Designing a minibinder for a bacterial COQ10 START domain protein

The target is a bacterial coenzyme Q-binding protein COQ10 START domain-containing protein.

Target sequence: MAETLVVEQVARAPIERVFAIARQVERFPEWLDYVTAIRVKERSDDGKVVVSEWEASVPMLGLKAKWVERDEWDEEQKICRFSLLEGDLDRYDGDWVFELHPEGTKMRLTVTYEYRVPIGAALIQQLVRKIVEQMAKKLLEGIANAAEQITNW

Starting binder: SVRYSPSTSPRVRRIVERLVRRAARAIDRARRRLRRSGRRRSRAEERFIIADAAMKAVLPRLSKVEHRYSPEEIDEILDLVMEFIEEEAAQ

All structures here, and all verdicts on whether binding rises, falls or holds, are computed rather than measured.

1. Assume the binder takes Asp52→Ala/Pro71→Lys. Is binding predicted to drop? Yes, it is. Ala52, in helix 2, rests against target Met60, which Asp52 only grazes. In helix 3, however, Lys71 loses the backbone hydrogen bond that proline makes with target Gln126. Binder Lys56 and Leu59 also leave Met60, and Glu66 loses its hydrogen bond to the backbone of target Leu123. These losses probably outweigh the gain, so the starting binder remains the working design.

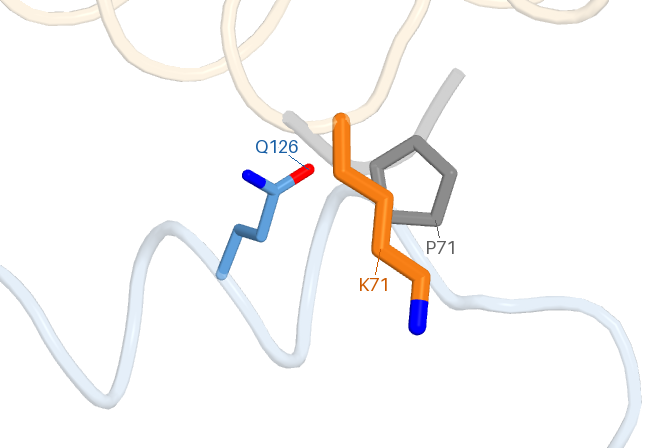
Pro71→Lys beside target Gln126, with the old side chain gray, the new one orange and target residues blue. The close-ups each come from a single predicted structure, whose polar contacts are dashed; only those that persist from model to model count as bonds in the text.

2. Would Ser63→Asp/Pro71→Lys help or hurt the predicted interaction? Hurt, badly. Ser63, in helix 2, lies at the edge of target Leu123, while Pro71 bonds to target Gln126. The mutant has no reliable placement on the target. One possibility is that Asp63 repels the binder's own Glu66, a helical turn away.

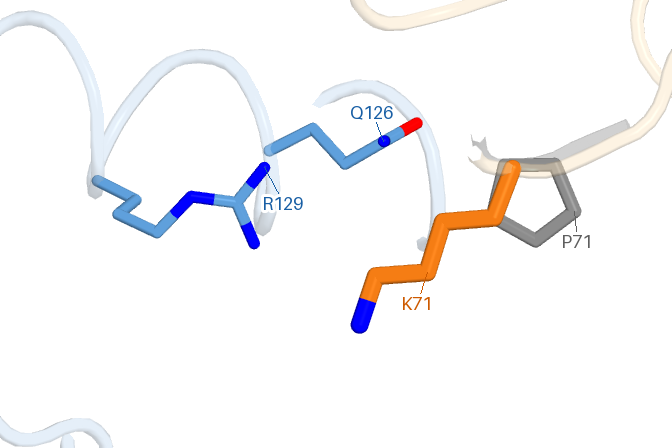
Pro71→Lys with target Gln126 and Arg129.

3. I only have budget for mutants predicted to bind better. Does Phe48→Asp/Leu78→Ala qualify? It doesn't; predicted binding falls sharply, and no dependable complex emerges. Phe48, in helix 2, covers target loop residues Asp33 and Tyr34, so aspartate would bring like charges together. Leu78, in helix 3, lies against target Leu123, Gln126, Leu127 and Lys130, a surface alanine is probably too small to cover.

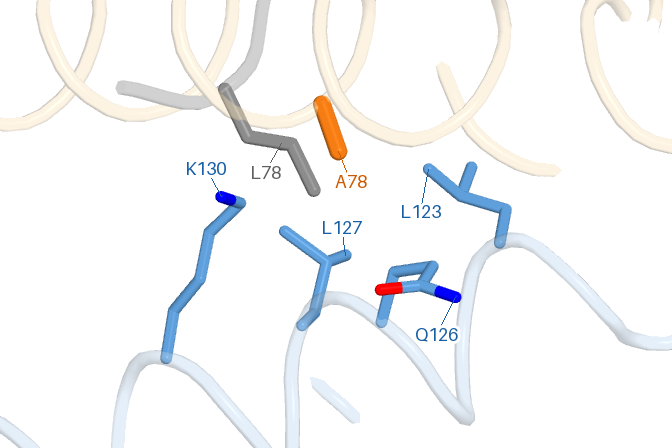
Leu78→Ala with target Leu123, Gln126, Leu127 and Lys130.

4. Is predicted binding lost with Lys56→Trp/Leu59→Ile/Asp75→Asn/Met82→Trp? Yes, it declines steeply, and the binder's position becomes uncertain. Originally, Lys56 and Leu59 touch target Met60, Met82 meets target Leu127 and Lys130, and Asp75 forms salt bridges with target Arg129 and Lys130. Asparagine gives up that charge, and the tryptophans may crowd the interface.

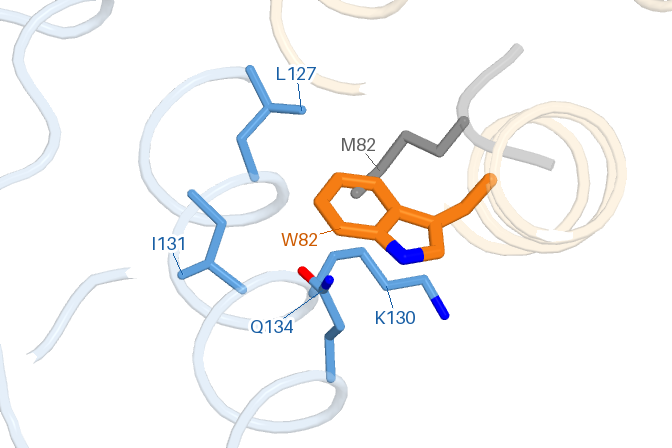
Met82→Trp with target Leu127, Lys130, Ile131 and Gln134.

5. Suppose Phe48→Leu/Lys56→Phe/Leu62→Ile/Glu86→Ile is introduced. Is binding expected to drop? Yes, it weakens. Leu48 keeps target Tyr34 but no longer reaches Asp33. Phe56 and Ile62 retain their predecessors' target partners, Met60 and Leu123, and Ile86 settles against target Gln134. Binder Asp52 gains a hydrogen bond to the Met60 backbone, but Glu66 and Pro71 lose theirs, which the added hydrophobic side chains apparently cannot offset.

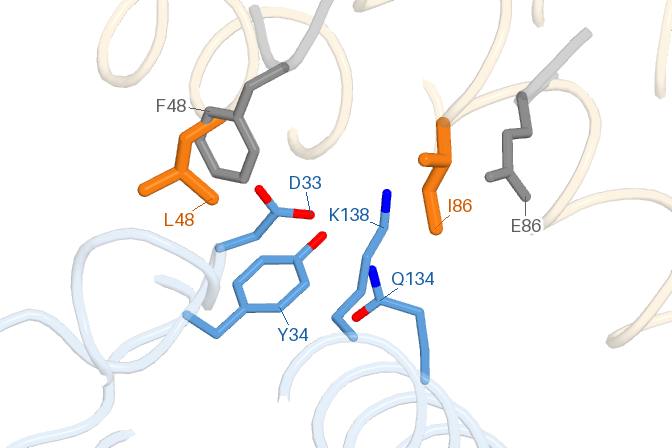
Phe48→Leu and Glu86→Ile with target Asp33, Tyr34, Gln134 and Lys138.

6. Would Lys56→Ala/Glu66→Ala help or hurt in the prediction? Help, and this mutant becomes the working design. Both helix 2 positions give up contacts: Ala56 only brushes target Met60, and Ala66 loses glutamate's packing and hydrogen bond with target Leu123. Binder Leu59 also leaves Met60. In exchange, Asp52 nestles against target Pro59 and Met60 and hydrogen-bonds to the Met60 backbone. Trimming long, charged side chains may let the helix seat better.

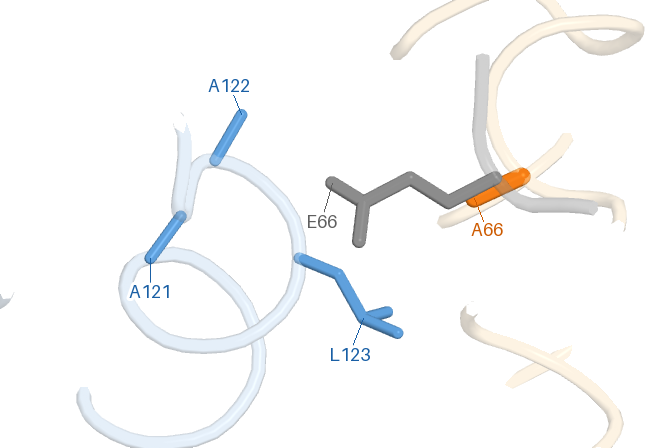
Glu66→Ala with target Ala121, Ala122 and Leu123.

7. My budget covers only predicted improvements. Does Phe48→Arg/Met55→Tyr/Ala56→Val/Leu78→Val qualify? No; predicted binding goes far down. Arg48 keeps target Asp33 but loses Tyr34 and Pro59, Tyr55 loses target Leu127, and the shorter Val78 loses target Gln126. Val56 gains target Met60, while binder Asp52 trades its bond to the Met60 backbone for one to Tyr34. New contacts from binder Asp75 and Asp79 seem a poor return for the lost packing.

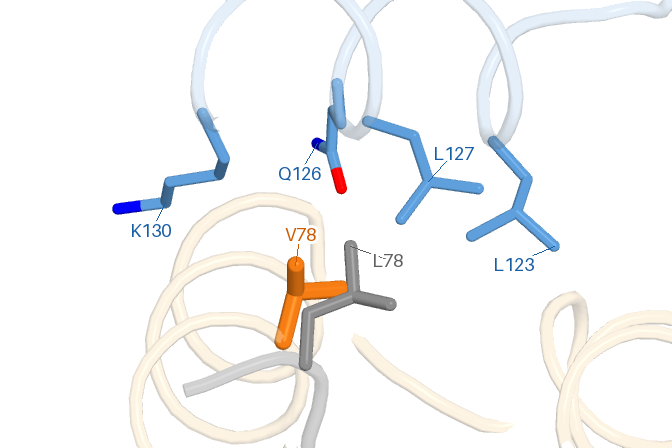
Leu78→Val with target Leu123, Gln126, Leu127 and Lys130.

8. Is binding predicted to be lost with Asp52→Ala/Leu78→Phe? Yes, it declines greatly, leaving no trustworthy complex. An alanine side chain cannot make Asp52's hydrogen bond to target Met60, and phenylalanine adds bulk where Leu78 meets target Gln126, Leu127 and Lys130. This mutant alone cannot say which matters more.

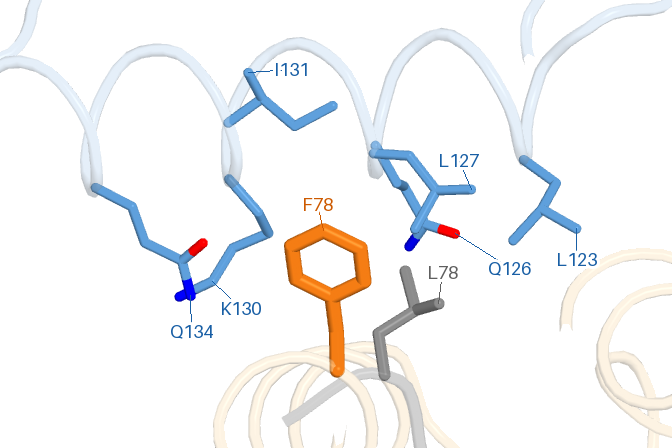
Leu78→Phe with target Leu123, Gln126, Leu127, Lys130, Ile131 and Gln134.

9. Assume we make Leu59→Glu/Leu78→Ala/Asp79→Glu/Glu86→Leu. Is binding predicted to drop? Yes, and the binder docks differently. Leu59 sits among target Leu61, Leu123, Ile124 and Leu127, whereas Glu59 hydrogen-bonds to the target backbone from Ala121 to Leu123. Ala78 shifts to target Ala122 and Gln126, Glu79 exchanges a salt bridge with target Lys130 for contact with Gln126, and Leu86 reaches Leu127 and Lys130. A charge probably fits poorly in Leu59's hydrophobic niche.

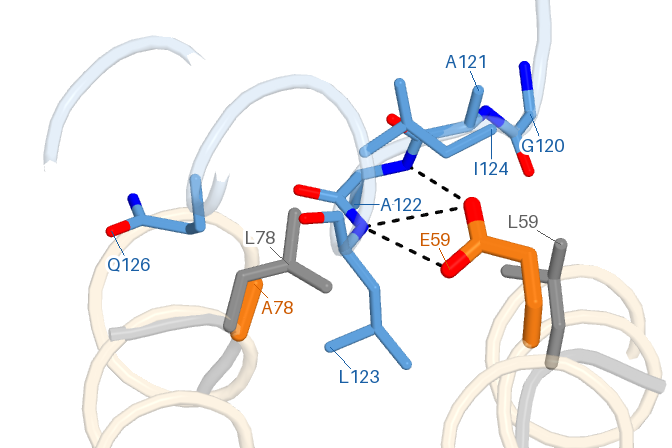
Leu59→Glu and Leu78→Ala with target Gly120 through Ile124 and Gln126, the old binder laid onto the new pose.

10. Would Met55→Tyr/Leu59→Tyr/Met82→Val/Glu86→Leu help or hurt modelled binding? Hurt, severely, with no credible docking. Met55, Leu59 and Met82 all press on target Leu127 in the working design. Rigid tyrosines with polar tips may not fit that hydrophobic surface, and valine may be too short to reach it.

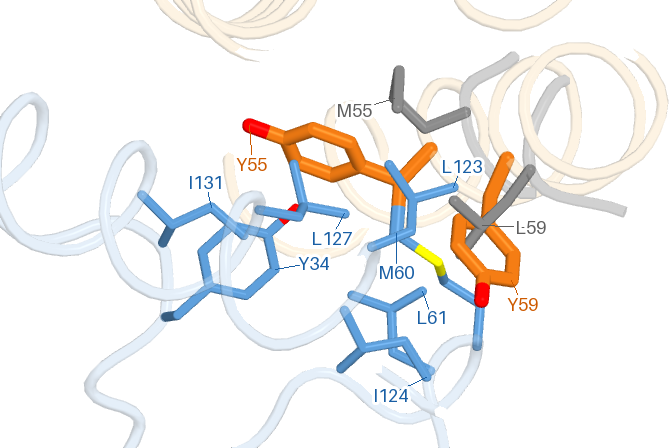
Leu59→Tyr and Met55→Tyr with target residues including Met60, Leu61, Ile124 and Leu127.

11. I can only afford predicted gains. Does Phe48→Tyr/Asp52→Glu/Leu78→His/Glu86→Phe qualify? It doesn't; predicted binding plunges, and the placement is unreliable. Histidine brings a polar ring to Leu78's spot beside target Leu127. Glutamate lengthens the side chain bonded to target Met60, and tyrosine adds a hydroxyl near target Asp33 and Tyr34. Any of these could spoil the fit.

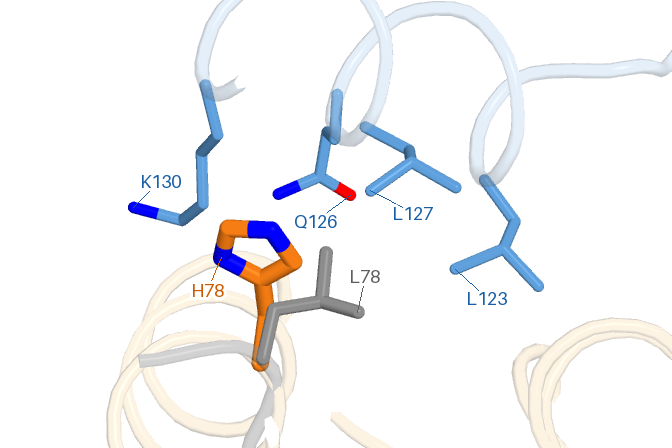
Leu78→His with target Leu123, Gln126, Leu127 and Lys130, the mutant laid onto the earlier design's pose.

12. Is predicted binding lost with Met55→Ile/Ala56→Tyr/Leu59→Asn/Glu86→Asn? Yes, by a wide margin, and no convincing complex forms. Asparagine puts a polar amide where Leu59 meets the target's leucines and Ile124. Branched isoleucine may not span target Met60 and Leu127 as flexible Met55 does, and Tyr56 restores bulk beside Met60.

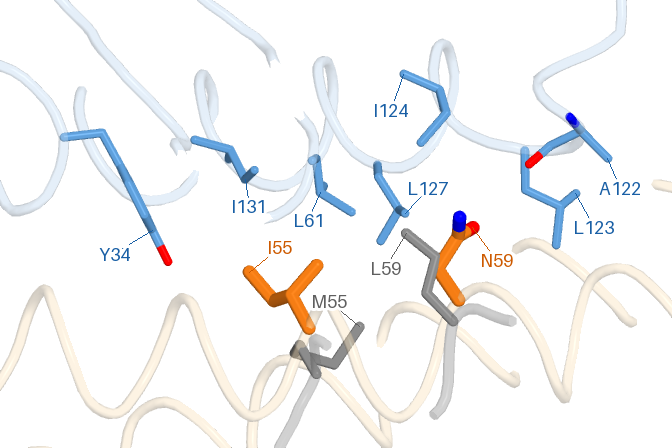
Leu59→Asn and Met55→Ile with target residues including Leu61, Leu123, Ile124 and Leu127.

13. Suppose Pro60→Arg/Ser63→Asp/Pro71→Lys/Leu78→Phe is introduced. Is binding predicted to drop? No, it's predicted to rise, making this the working design. Phe78 keeps leucine's target partners and adds Leu123. Binder Asp63 and Ala66 now lean on Leu123 too, although Met82 leaves Leu127. Lys71 preserves the backbone bond to target Gln126. Arg60 makes no lasting target contact, but replacing proline may steady helix 2. Asp63, Lys71 and Phe78 all appear in earlier, losing mutants, so context evidently matters: here Glu66 is gone and Asp52 is intact. No substitution can take sole credit.

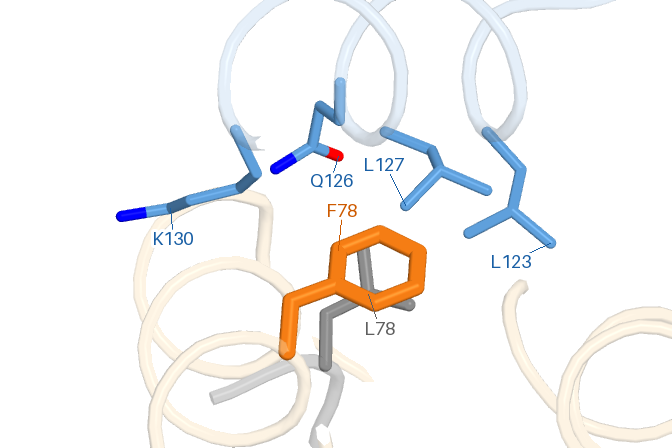
Leu78→Phe with target Leu123, Gln126, Leu127 and Lys130.

14. Would Arg47→Gln/Met55→Ser/Leu59→Phe/Ile74→Val help or hurt predicted binding? Hurt, greatly. Position 47 stays clear of the target, and Phe59 adds target Leu61. The smaller Ser55 and Val74, however, lose target Leu127 and Leu123, respectively. Binder Phe48 leaves target Pro59, and Asp52 loses its hold on target Met60, which Ala56 now touches. The larger ring apparently cannot make up for these gaps.

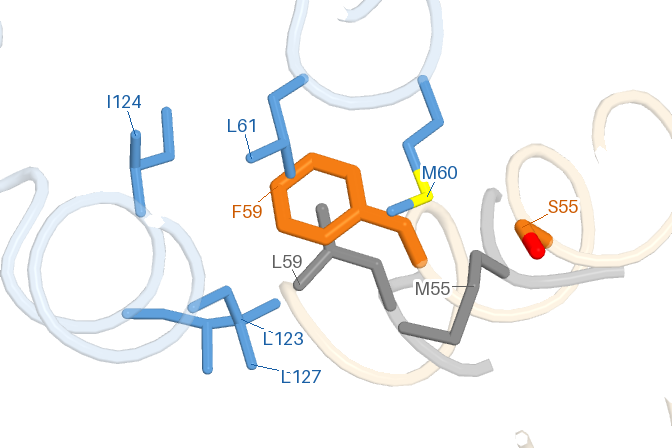
Leu59→Phe and Met55→Ser with target Met60, Leu61, Leu123, Ile124 and Leu127.

15. I only have budget for predicted improvements. Does Arg47→Asn/Phe48→Tyr/Asp52→Glu/Asp79→Trp qualify? No; expected binding falls steeply, with no reliable pose. Tryptophan removes Asp79's possible repulsion from target Glu133, but also its salt bridge with target Lys130. Tyr48 and Glu52 again appear together in a losing mutant, hinting that the site around target Pro59 tolerates little extra length.

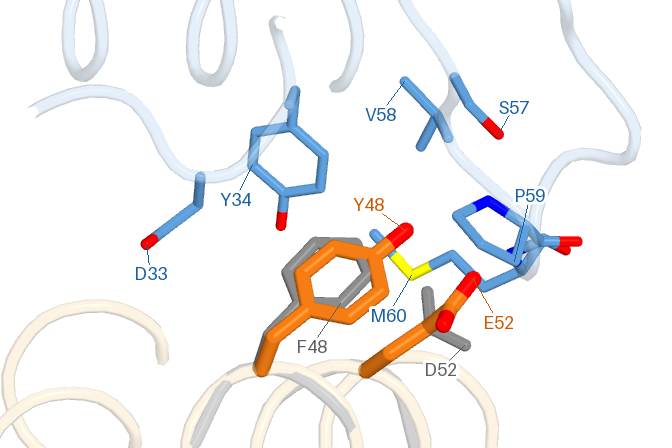
Phe48→Tyr and Asp52→Glu with target Asp33, Tyr34 and Ser57 through Met60, the mutant laid onto the earlier design's pose.

16. Is modelled binding lost with Ala44→Thr/Asp52→Ala? Yes, it declines sharply, and the docking becomes uncertain. Ala44, in helix 2, has no stable target contact, so the likelier cause is losing Asp52's fit against target Pro59 and Met60 and its hydrogen bond. An effect of threonine on the helix cannot be excluded.

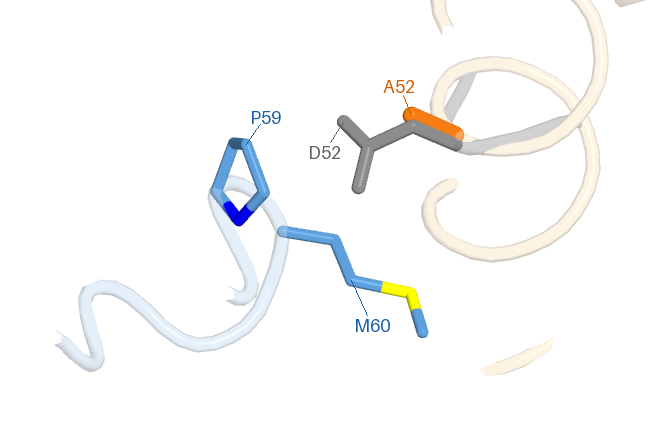
Asp52→Ala with target Pro59 and Met60, the mutant laid onto the earlier design's pose.

The best design overall is mutant 13, which carries Lys56→Ala/Pro60→Arg/Ser63→Asp/Glu66→Ala/Pro71→Lys/Leu78→Phe. Its interface is confidently modelled, and it is predicted to bind far better than the starting binder.

Final binder: SVRYSPSTSPRVRRIVERLVRRAARAIDRARRRLRRSGRRRSRAEERFIIADAAMAAVLRRLDKVAHRYSKEEIDEIFDLVMEFIEEEAAQ

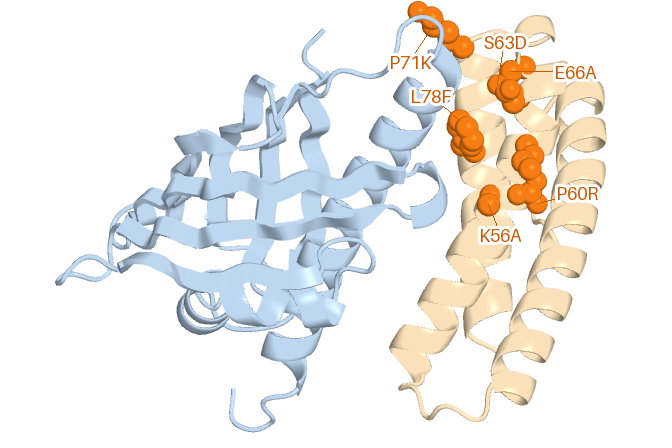
The whole final complex, with the target pale blue, the binder pale orange and side chains that differ from the start as orange spheres.

What does this target want from a binder? The predictions favor hydrophobic cover for its helix around Leu123 and Leu127, supplied by binder Met55, Leu59, Leu62, Ile74 and Phe78, with Met82 reaching target Ile131. They favor phenylalanine at binder position 48 over target Tyr34 and Pro59, and a short aspartate at 52 bonding to the target Met60 backbone. Small side chains suit binder positions 56 and 66. Along helix 3, the backbone at 71 bonds to target Gln126, while acidic Asp79 and Glu86 pair with target Lys130 and Lys138.

The predictions argue against replacing Phe48, Asp52, Met55 or Leu59, shrinking position 78 or making it polar, and adding bulk at 56. Because every mutant combines substitutions, these preferences are inferences from patterns, and each may depend on its neighbors.